# Antibody mutations at the surface of a viral capsid protein

The target was the major capsid protein of Sulfolobus islandicus rod-shaped virus 2. The site comprised neighboring helices and two short loops, and the binder was an antibody Fv.

Target sequence: MAKGHTSRSYSQRYAKWQAKFNAFSNPTVASTILSNVSPVAQQNFQTNVPKFTSVNENVSAVLTQYGITGPNRAIYQGFGLKVARALNRIGSGPALVNMINGLKGYYISAFNANPQVLDAVVNIITGSPTGYVS

Starting design: VH: QVQLQQSGPRLVRPSQTLSLTCAISGDSVSNTTVDWNWIRQSPSRGLEWLGYTYYFGSWNNDYAVSVKSRITVNPDTSRNQFTLQLNSVTPEDTALYYCARINNNGYFDYWGQGTLVTVSS VL: QSALTQPASVSGSPGQSITISCTGTSSVDLGKLNVSWYQQHPDKAPKVLLYYNNIRPSGVSSRFSGSKSGNTASLTISGLQAEDQADYHCSSLDSSDKHVFGGGTKLTVL

A model of the two together, with the target as the first chain:
């Protein structure tokens, strides 16, 4: 899998991602933003916000189960978002499994992430701890 | 190896501020994969988590509801340590205070030696 | 009051097995939450024995094992030894992701 950023660099990118996501989840901010963009961009935003909110909520429940606090919640949430994007783009099959295995490897090497927690996050998103979707 | 060394006064008068320091060796207080905690222990309440600080993009905190209005946990990157401040103490704050690290698996893996703090006049 | 309920004390003889329970309350549902266990000798800080209900960190004896059924987690110490005499604490998160501990169990080895 690709050599990644340091945990600090990843934390900065995740913080920017989270801020953007939270801004779209605020109704007042979302309304202001949507009034100033094209109809296609409005539709893409509305279609995608519920998906990412649901992923964050589902992953959060797994992290609470495993006692994960502090910065590691953000690290595992970021992993979950990447798994959800892979599922959405690829759907199923060996390509999805290979992508998820690569993501697991990256998070283990870059953040010393626990494989059991990574598997649980994959399972809550895909229905399988390996990402196998038939 | 990670070691946590505590320091601070052992006697504090009621209504004053309890201040404790936890110096870190073998790790950085800015380590983005751990969080830095204060826990106290008394015969009547057992182990009680008080709060933590951590760095991830910025400095963050969370605190136990029971002390939230009186507690602050601060990092000190220049000295590689973190501190506990507990304001307006009463004798019920008498306890053995520990600092501790939470790792990426979600358990307390390193603890300070403990500091017994007595609050009395 | 503790968010997790433990017996105040248990006792056993060298060589026996003993079990210490940890039961969730209305605010902490152990059916949905994992438990960690800590050993604490007198005048010393706690030391982790198990996390995720039954996983031993490196260096922890295989005599310590864990299980969970419904809302109750259990720590089992087999082949009881004198040095096992200590306090034992269970820990988890509450619904607000704050750390909570059981009241502790004093194990006496007779």
């Amino acid at each position: 899998m690709a050599k990644g950023h340091t945990s600090r660099s990843y934390s900065q990118r995740y913080a920017k991602w989270q801020a953007k996501f939270n801004a779209f989840s605020n109704p007042t901010v979302a309304s202001t933003i949507l009034s100033n963009v094209s109809p296609v961009a409005q539709q893409n935003f509305q279609t995608n916000v519920p998906k990412f909110t649901s992923v964050n909520e589902n992953v959060s429940a797994v992290l609470t189960q495993y006692g994960i606090t502090g910065p590691n919640r953000a690290i595992y949430q970021g992993f979950g978002l990447k798994v959800a994007r892979a599922l959405n783009r690829i759907g199923s099959g060996p390509a999805l499994v290979n992508m998820i295995n690569g993501l697991k490897g990256y998070y283990i090497s870059a953040f010393n992430a626990n494989p059991q927690v990574l598997d649980a996050v994959v399972n809550i998103i895909t229905g399988s701890p390996t990402g196998y979707v038939s | 190896q990670v070691q946590l060394q505590q320091s601070g006064p052992r006697l504090v008068r009621p209504s004053q501020t309890l201040s404790l320091t936890c110096a870190i060796s073998g790790d950085s207080v800015s380590n983005t994969t751990v969080d830095w905690n204060w826990i106290r222990q008394s015969p009547s309440r057992g182990l009680e988590w008080l709060g933590y600080t951590y760095y991830f993009g910025s400095w963050n905190n969370d605190y136990a509801v029971s002390v939230k209005s009186r507690i602050t946990v601060n990092p000190d990157t220049s000295r590689n340590q973190f501190t506990l401040q507990l304001n307006s103490v009463t004798p019920e704050d008498t306890a053995l205070y520990y600092c501790a690290r939470i790792n990426n698996n979600g358990y307390f893996d390193y603890w300070g030696q403990g500091t017994l703090v007595t609050v009395s006049s | 009051q503790s968010a997790l309920t433990q017996p105040a004390s248990v006792s056993g003889s060298p060589g026996q097995s003993i079990t210490i329970s940890c039961t969730g309350t209305s605010s902490v549902d152990l059916g949905k939450l994992n438990v960690s266990w800590y050993q604490q000798h007198p005048d010393k800080a706690p030391k982790v024995l198990l996390y995720y209900n039954n996983i031993r960190p490196s260096g922890v004896s295989s005599r310590f094992s864990g299980s969970k059924s419904g809302n109750t987690a259990s720590l089992t110490i087999s082949g009881l030894q004198a040095e096992d005499q200590a306090d034992y604490h269970c820990s988890s998160l509450d619904s607000s992701d704050k750390h909570v501990f059981g009241g502790g169990t004093k194990l006496t080895v007779l």

The target loops spanned G67 to G70 and N112 to N114. Below, antibody residues are marked heavy or light, and unmarked residues belong to the target. Numbering is sequential along each chain. All structures and effects on binding were computed, and none was tested experimentally.

## The G67 to G70 loop and its flanking helices

In round 1, heavy D35E and light N34F were predicted to leave the binder about as sticky toward the target as the starting design. The longer glutamate kept the hydrogen bond to T69, added one to the G70 backbone and reached P71. The phenylalanine preserved the backbone pairing with Q65 and also lay against Y66. These extra contacts brought no clear benefit, and the starting design remained the running best.

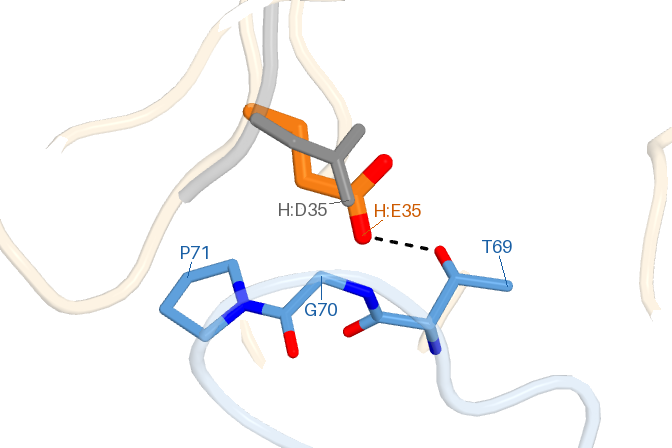
Heavy D35E beside T69, G70 and P71, with the old side chain in gray, the new one in orange and target residues in blue. The close-ups each come from a single predicted structure, whose polar contacts are dashed; the description keeps to bonds found in a majority of the models.

Round 2 tested heavy T33S and light D97G, which greatly worsened predicted binding. Serine retained the backbone hydrogen bond to N72, whereas glycine gave up the aspartate's salt bridge to R73 and hydrogen bond to T64. Losing that charge pairing was the likelier cause, although neither mutation was tested alone.

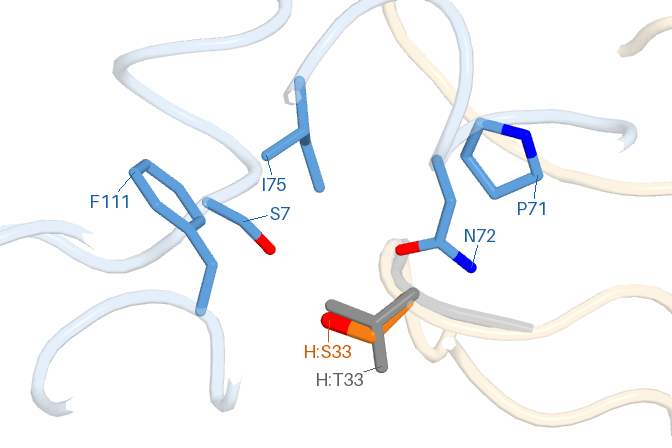
Heavy T33S with S7, P71, N72, I75 and F111.

In the round 3 variant, heavy F56L with light K32N, predicted recognition was far poorer than in the running best. Heavy F56 had rested against Y10, S11, Y14, P71, A74 and I75, while light K32 had only grazed Q65. Leucine may have covered this largely nonpolar patch less well than a flat ring, but the complex could not be modeled reliably enough to tell.

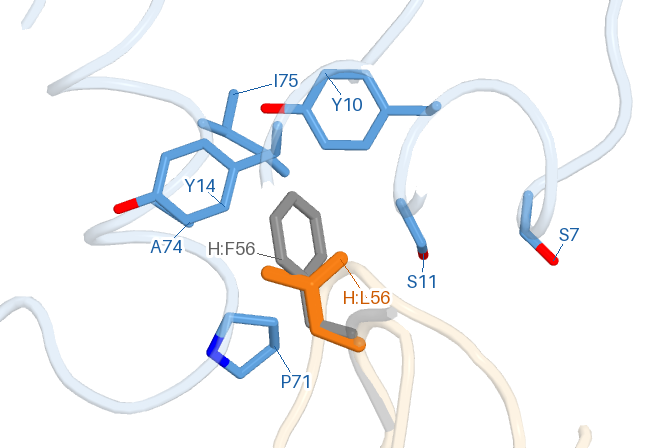
Heavy F56L with the patch that includes Y10, Y14, P71 and I75.

In round 4, heavy D35E and light N34P were predicted to render the binder far less sticky. No dependable binding arrangement emerged. The variant differed from that of round 1 only at light position 34, which implicated proline. Proline lacks an amide hydrogen and restricts the main chain, so it plausibly disrupted the backbone pairing with Q65.

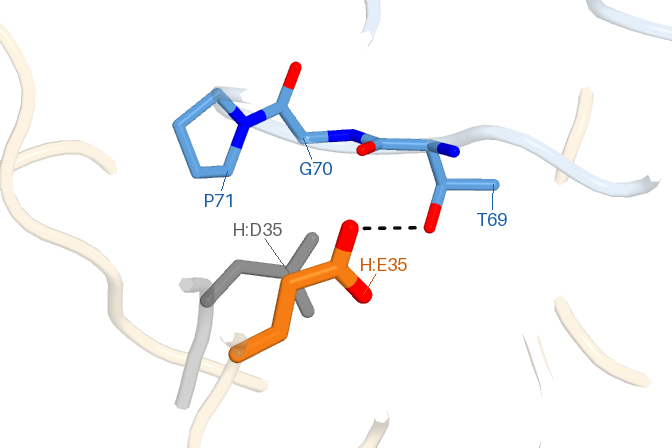
Heavy D35E with T69, G70 and P71.

## Heavy CDR-H2 and the N-terminal helix

Round 5 combined heavy D35E and heavy F56S, which worsened modeled binding. Glutamate made the same contacts as in round 1. Serine abandoned the nonpolar patch and bonded to K16 instead, while hydrogen bonds from other heavy residues to S7, S11 and G70 disappeared. Together with round 3, this suggested that the patch favored a large aromatic side chain.

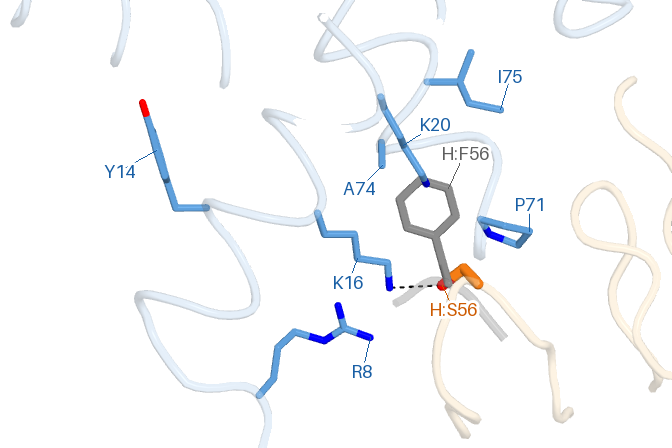
Heavy F56S with target residues including Y14, K16, P71 and I75.

In the round 6 variant, heavy G57L with light N34Y, computed recognition was poorer than in the running best, still the starting design. Tyrosine contacted Q65 and Y66 much as phenylalanine had. Leucine lost the glycine's backbone hydrogen bond to S11 and met A23 and V29, while heavy F56 traded Y10 for A23 and F24. This rearrangement suggested that the antibody loop accommodated the added bulk poorly.

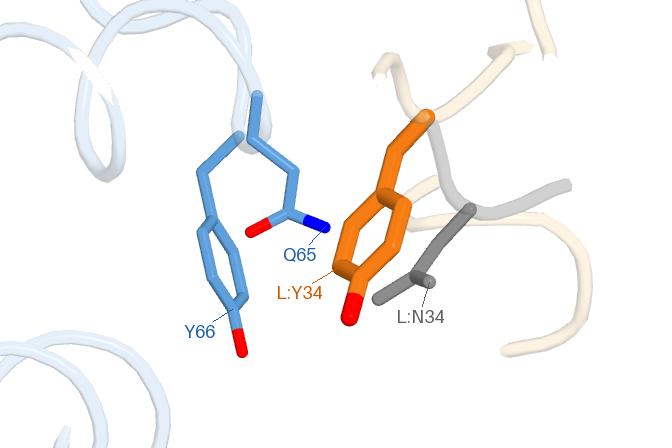
Light N34Y with Q65 and Y66.

## Light CDR-L1, light CDR-L3 and the central interface

In round 7, light N34F and light H99R were predicted to make the binder stickier, and both entered the running best. Phenylalanine again added contact with Y66. Histidine had leaned on T69, whereas the longer arginine formed a hydrogen bond to the G67 backbone, a suitable partner for its donor groups. The neutral result of round 1 pointed toward arginine as the contributor, but no variant isolated that mutation.

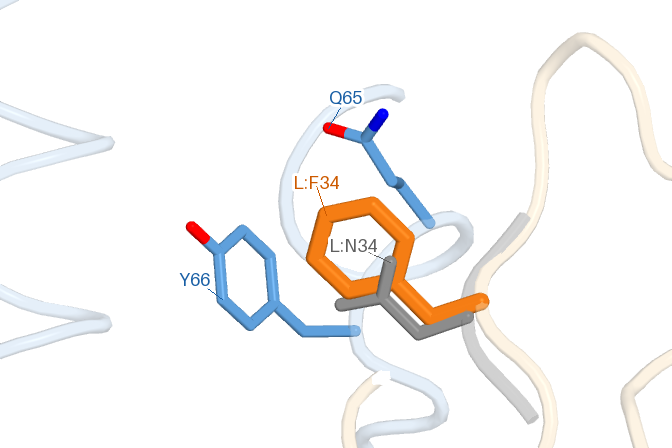
Light N34F with Q65 and Y66.

Round 8 introduced heavy D35E and heavy N104S, which slightly improved predicted binding and were carried forward. Glutamate kept the aspartate's hydrogen bonds and extended its packing to T69 and P71, while light R99 gained a bond to T69. Serine kept the bond to the N112 backbone and settled against that residue, though a backbone bond to Y76 was absent from this model. The small gain could not be assigned to either mutation.

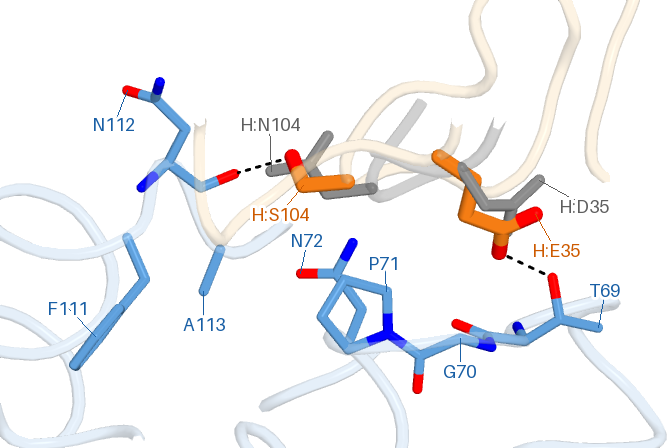
Heavy N104S and heavy D35E with target residues including T69, G70, P71 and N112.

In the round 9 variant, light L33Y with light F34N, predicted recognition fell far below that of the running best. Tyrosine contacted T64 as leucine had. Asparagine stayed bonded to Q65 but lost Y66, and the backbone bond from light K32 to Q65 also vanished. The bulkier tyrosine may have disturbed the antibody loop, but the contacts did not fully explain so large a decline.

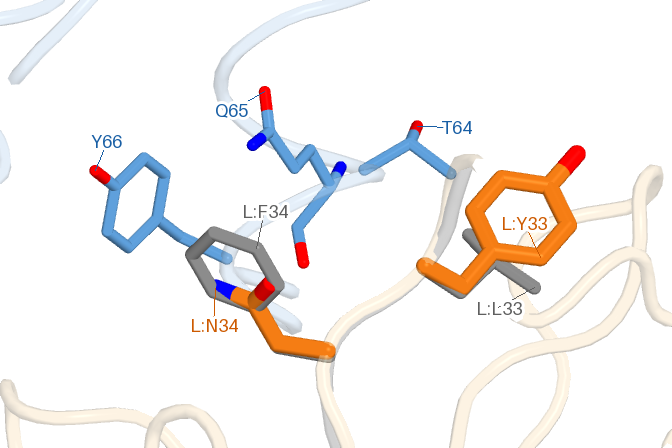
Light F34N and light L33Y with T64, Q65 and Y66.

In round 10, light R99Y alone was predicted to render the binder far less sticky. Arginine had bonded to the G67 backbone and to T69, and the tyrosine variant could not be placed on the target with confidence. A rigid, bulky ring probably could not substitute for a flexible donor beside this loop.

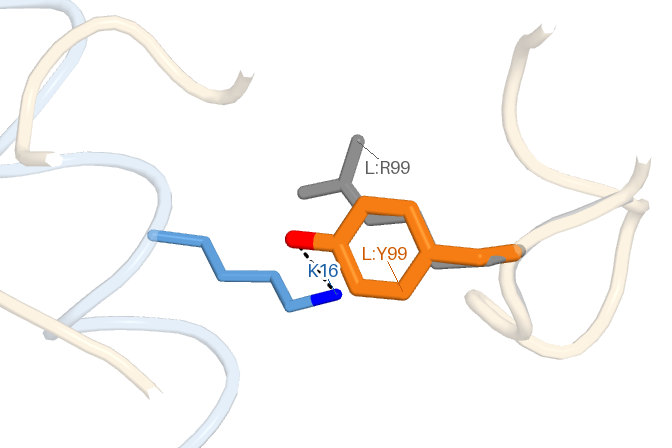
Light R99Y with K16, shown with the old binder overlaid on the new pose.

## Heavy CDR-H3 and the contacts around Y66 and T69

Round 11 tested heavy N105S, which improved predicted binding and joined the running best. Both side chains touched N114 and formed a hydrogen bond with it, and the only new contact was between light Y52 and Q116. The shorter serine may have preserved the polar interaction while letting neighboring surfaces fit more closely.

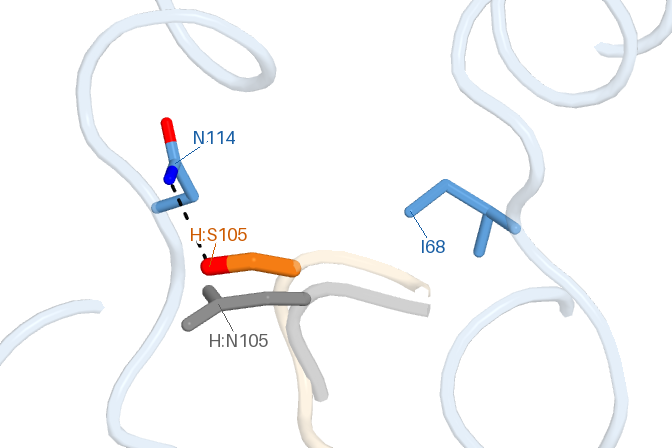
Heavy N105S with I68 and N114.

In the round 12 variant, light F34S with light I55K, modeled recognition was about equal to that of the running best, and neither mutation was kept. Serine lost the packing against Q65 and Y66 but retained the backbone pairing and added a bond to the Q65 backbone. Lysine, like isoleucine, only brushed Q116. An aromatic ring therefore seemed dispensable at light position 34.

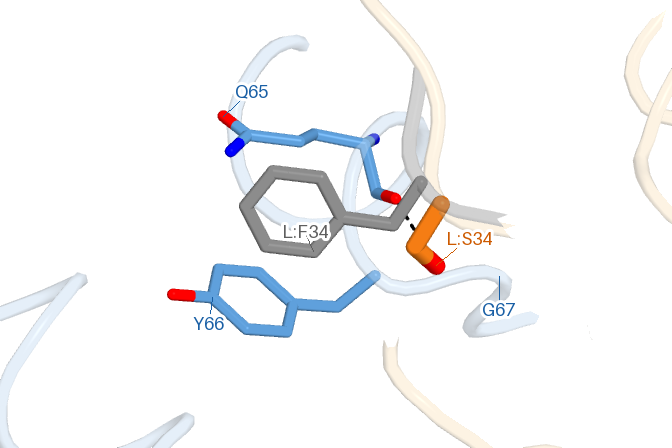
Light F34S with Q65, Y66 and G67.

In round 13, the reversions heavy S105N and light F34N were predicted to make the binder less sticky. The bonds to N114 and Q65 persisted, but light position 34 lost Y66, light Y52 lost Q116, and heavy S104 lost a backbone bond to Y76 that was present in the running best. The decline was consistent with undoing round 11, although the light mutation may have contributed.

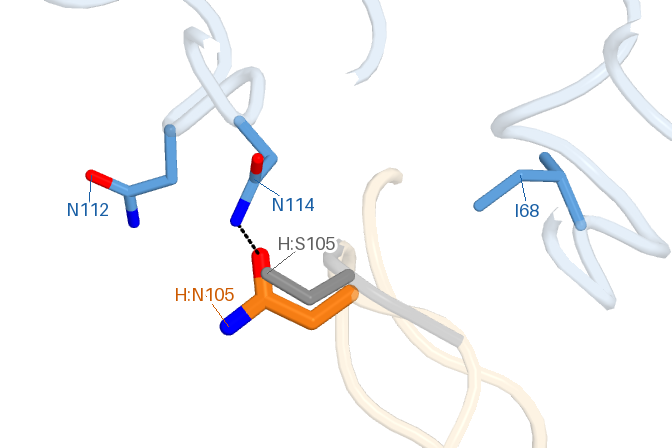
Heavy S105N with I68, N112 and N114.

Round 14 examined heavy E35S, which left predicted binding about the same and was not retained. Serine gave up the hydrogen bonds to T69 and G70 and scarcely reached P71. Light R99 also lost its bond to T69, while heavy T32 gained one to S7. The glutamate's contacts apparently offered little net benefit, perhaps because burying a carboxylate cost about as much as its bonds returned.

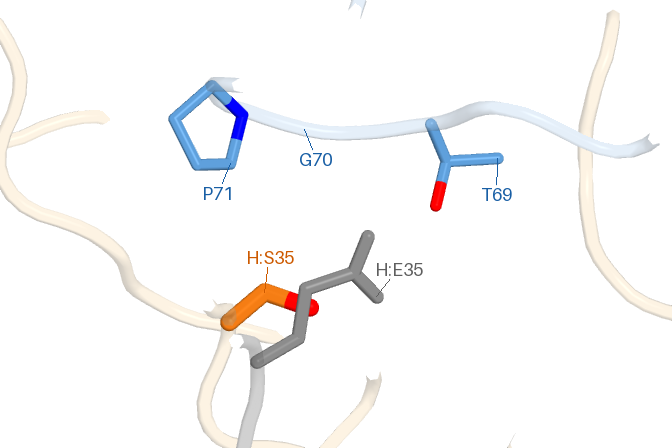
Heavy E35S with T69, G70 and P71.

In the round 15 variant, heavy S105N with light F34L, predicted recognition was poorer than in the running best. Leucine preserved the phenylalanine's contacts with Q65 and Y66, and asparagine still bonded to N114, yet the Q116 and Y76 contacts were lost again. The parallel with round 13 made the heavy asparagine the more likely cause.

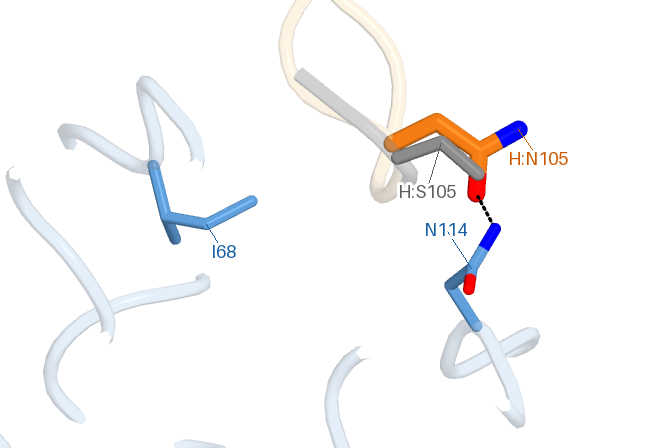
Heavy S105N with I68 and N114.

## The complete interface

The best design overall came from round 11 and carried heavy D35E, heavy N104S, heavy N105S, light N34F and light H99R. It was predicted to bind far better than the starting design, and its interface was modeled with confidence.

Final design: VH: QVQLQQSGPRLVRPSQTLSLTCAISGDSVSNTTVEWNWIRQSPSRGLEWLGYTYYFGSWNNDYAVSVKSRITVNPDTSRNQFTLQLNSVTPEDTALYYCARINSSGYFDYWGQGTLVTVSS VL: QSALTQPASVSGSPGQSITISCTGTSSVDLGKLFVSWYQQHPDKAPKVLLYYNNIRPSGVSSRFSGSKSGNTASLTISGLQAEDQADYHCSSLDSSDKRVFGGGTKLTVL

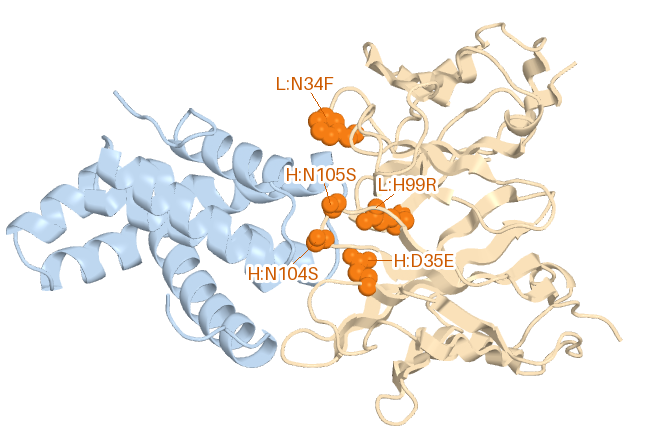
The final complex, with the target in pale blue, the binder in pale orange and side chains that differ from the start as orange spheres.

The predictions favored an aromatic ring at heavy position 56, against Y10, P71 and I75, with glycine beside it at heavy position 57. They also favored an acidic residue at light position 97, opposite R73, and leucine over tyrosine at light position 33, although all these preferences were inferred from paired mutations. Single mutations gave firmer support to arginine over tyrosine at light position 99, near the G67 backbone, and to the small, polar serine over asparagine at heavy position 105, facing N114.

Serine was also acceptable at heavy position 104, and heavy position 35 accepted glutamate or serine about equally. Light position 34 appeared to need its backbone pairing with Q65 more than a particular side chain. The models argued against proline there, against added bulk at heavy positions 57 and 105, and against removing the ring of heavy F56 or the charge of light D97.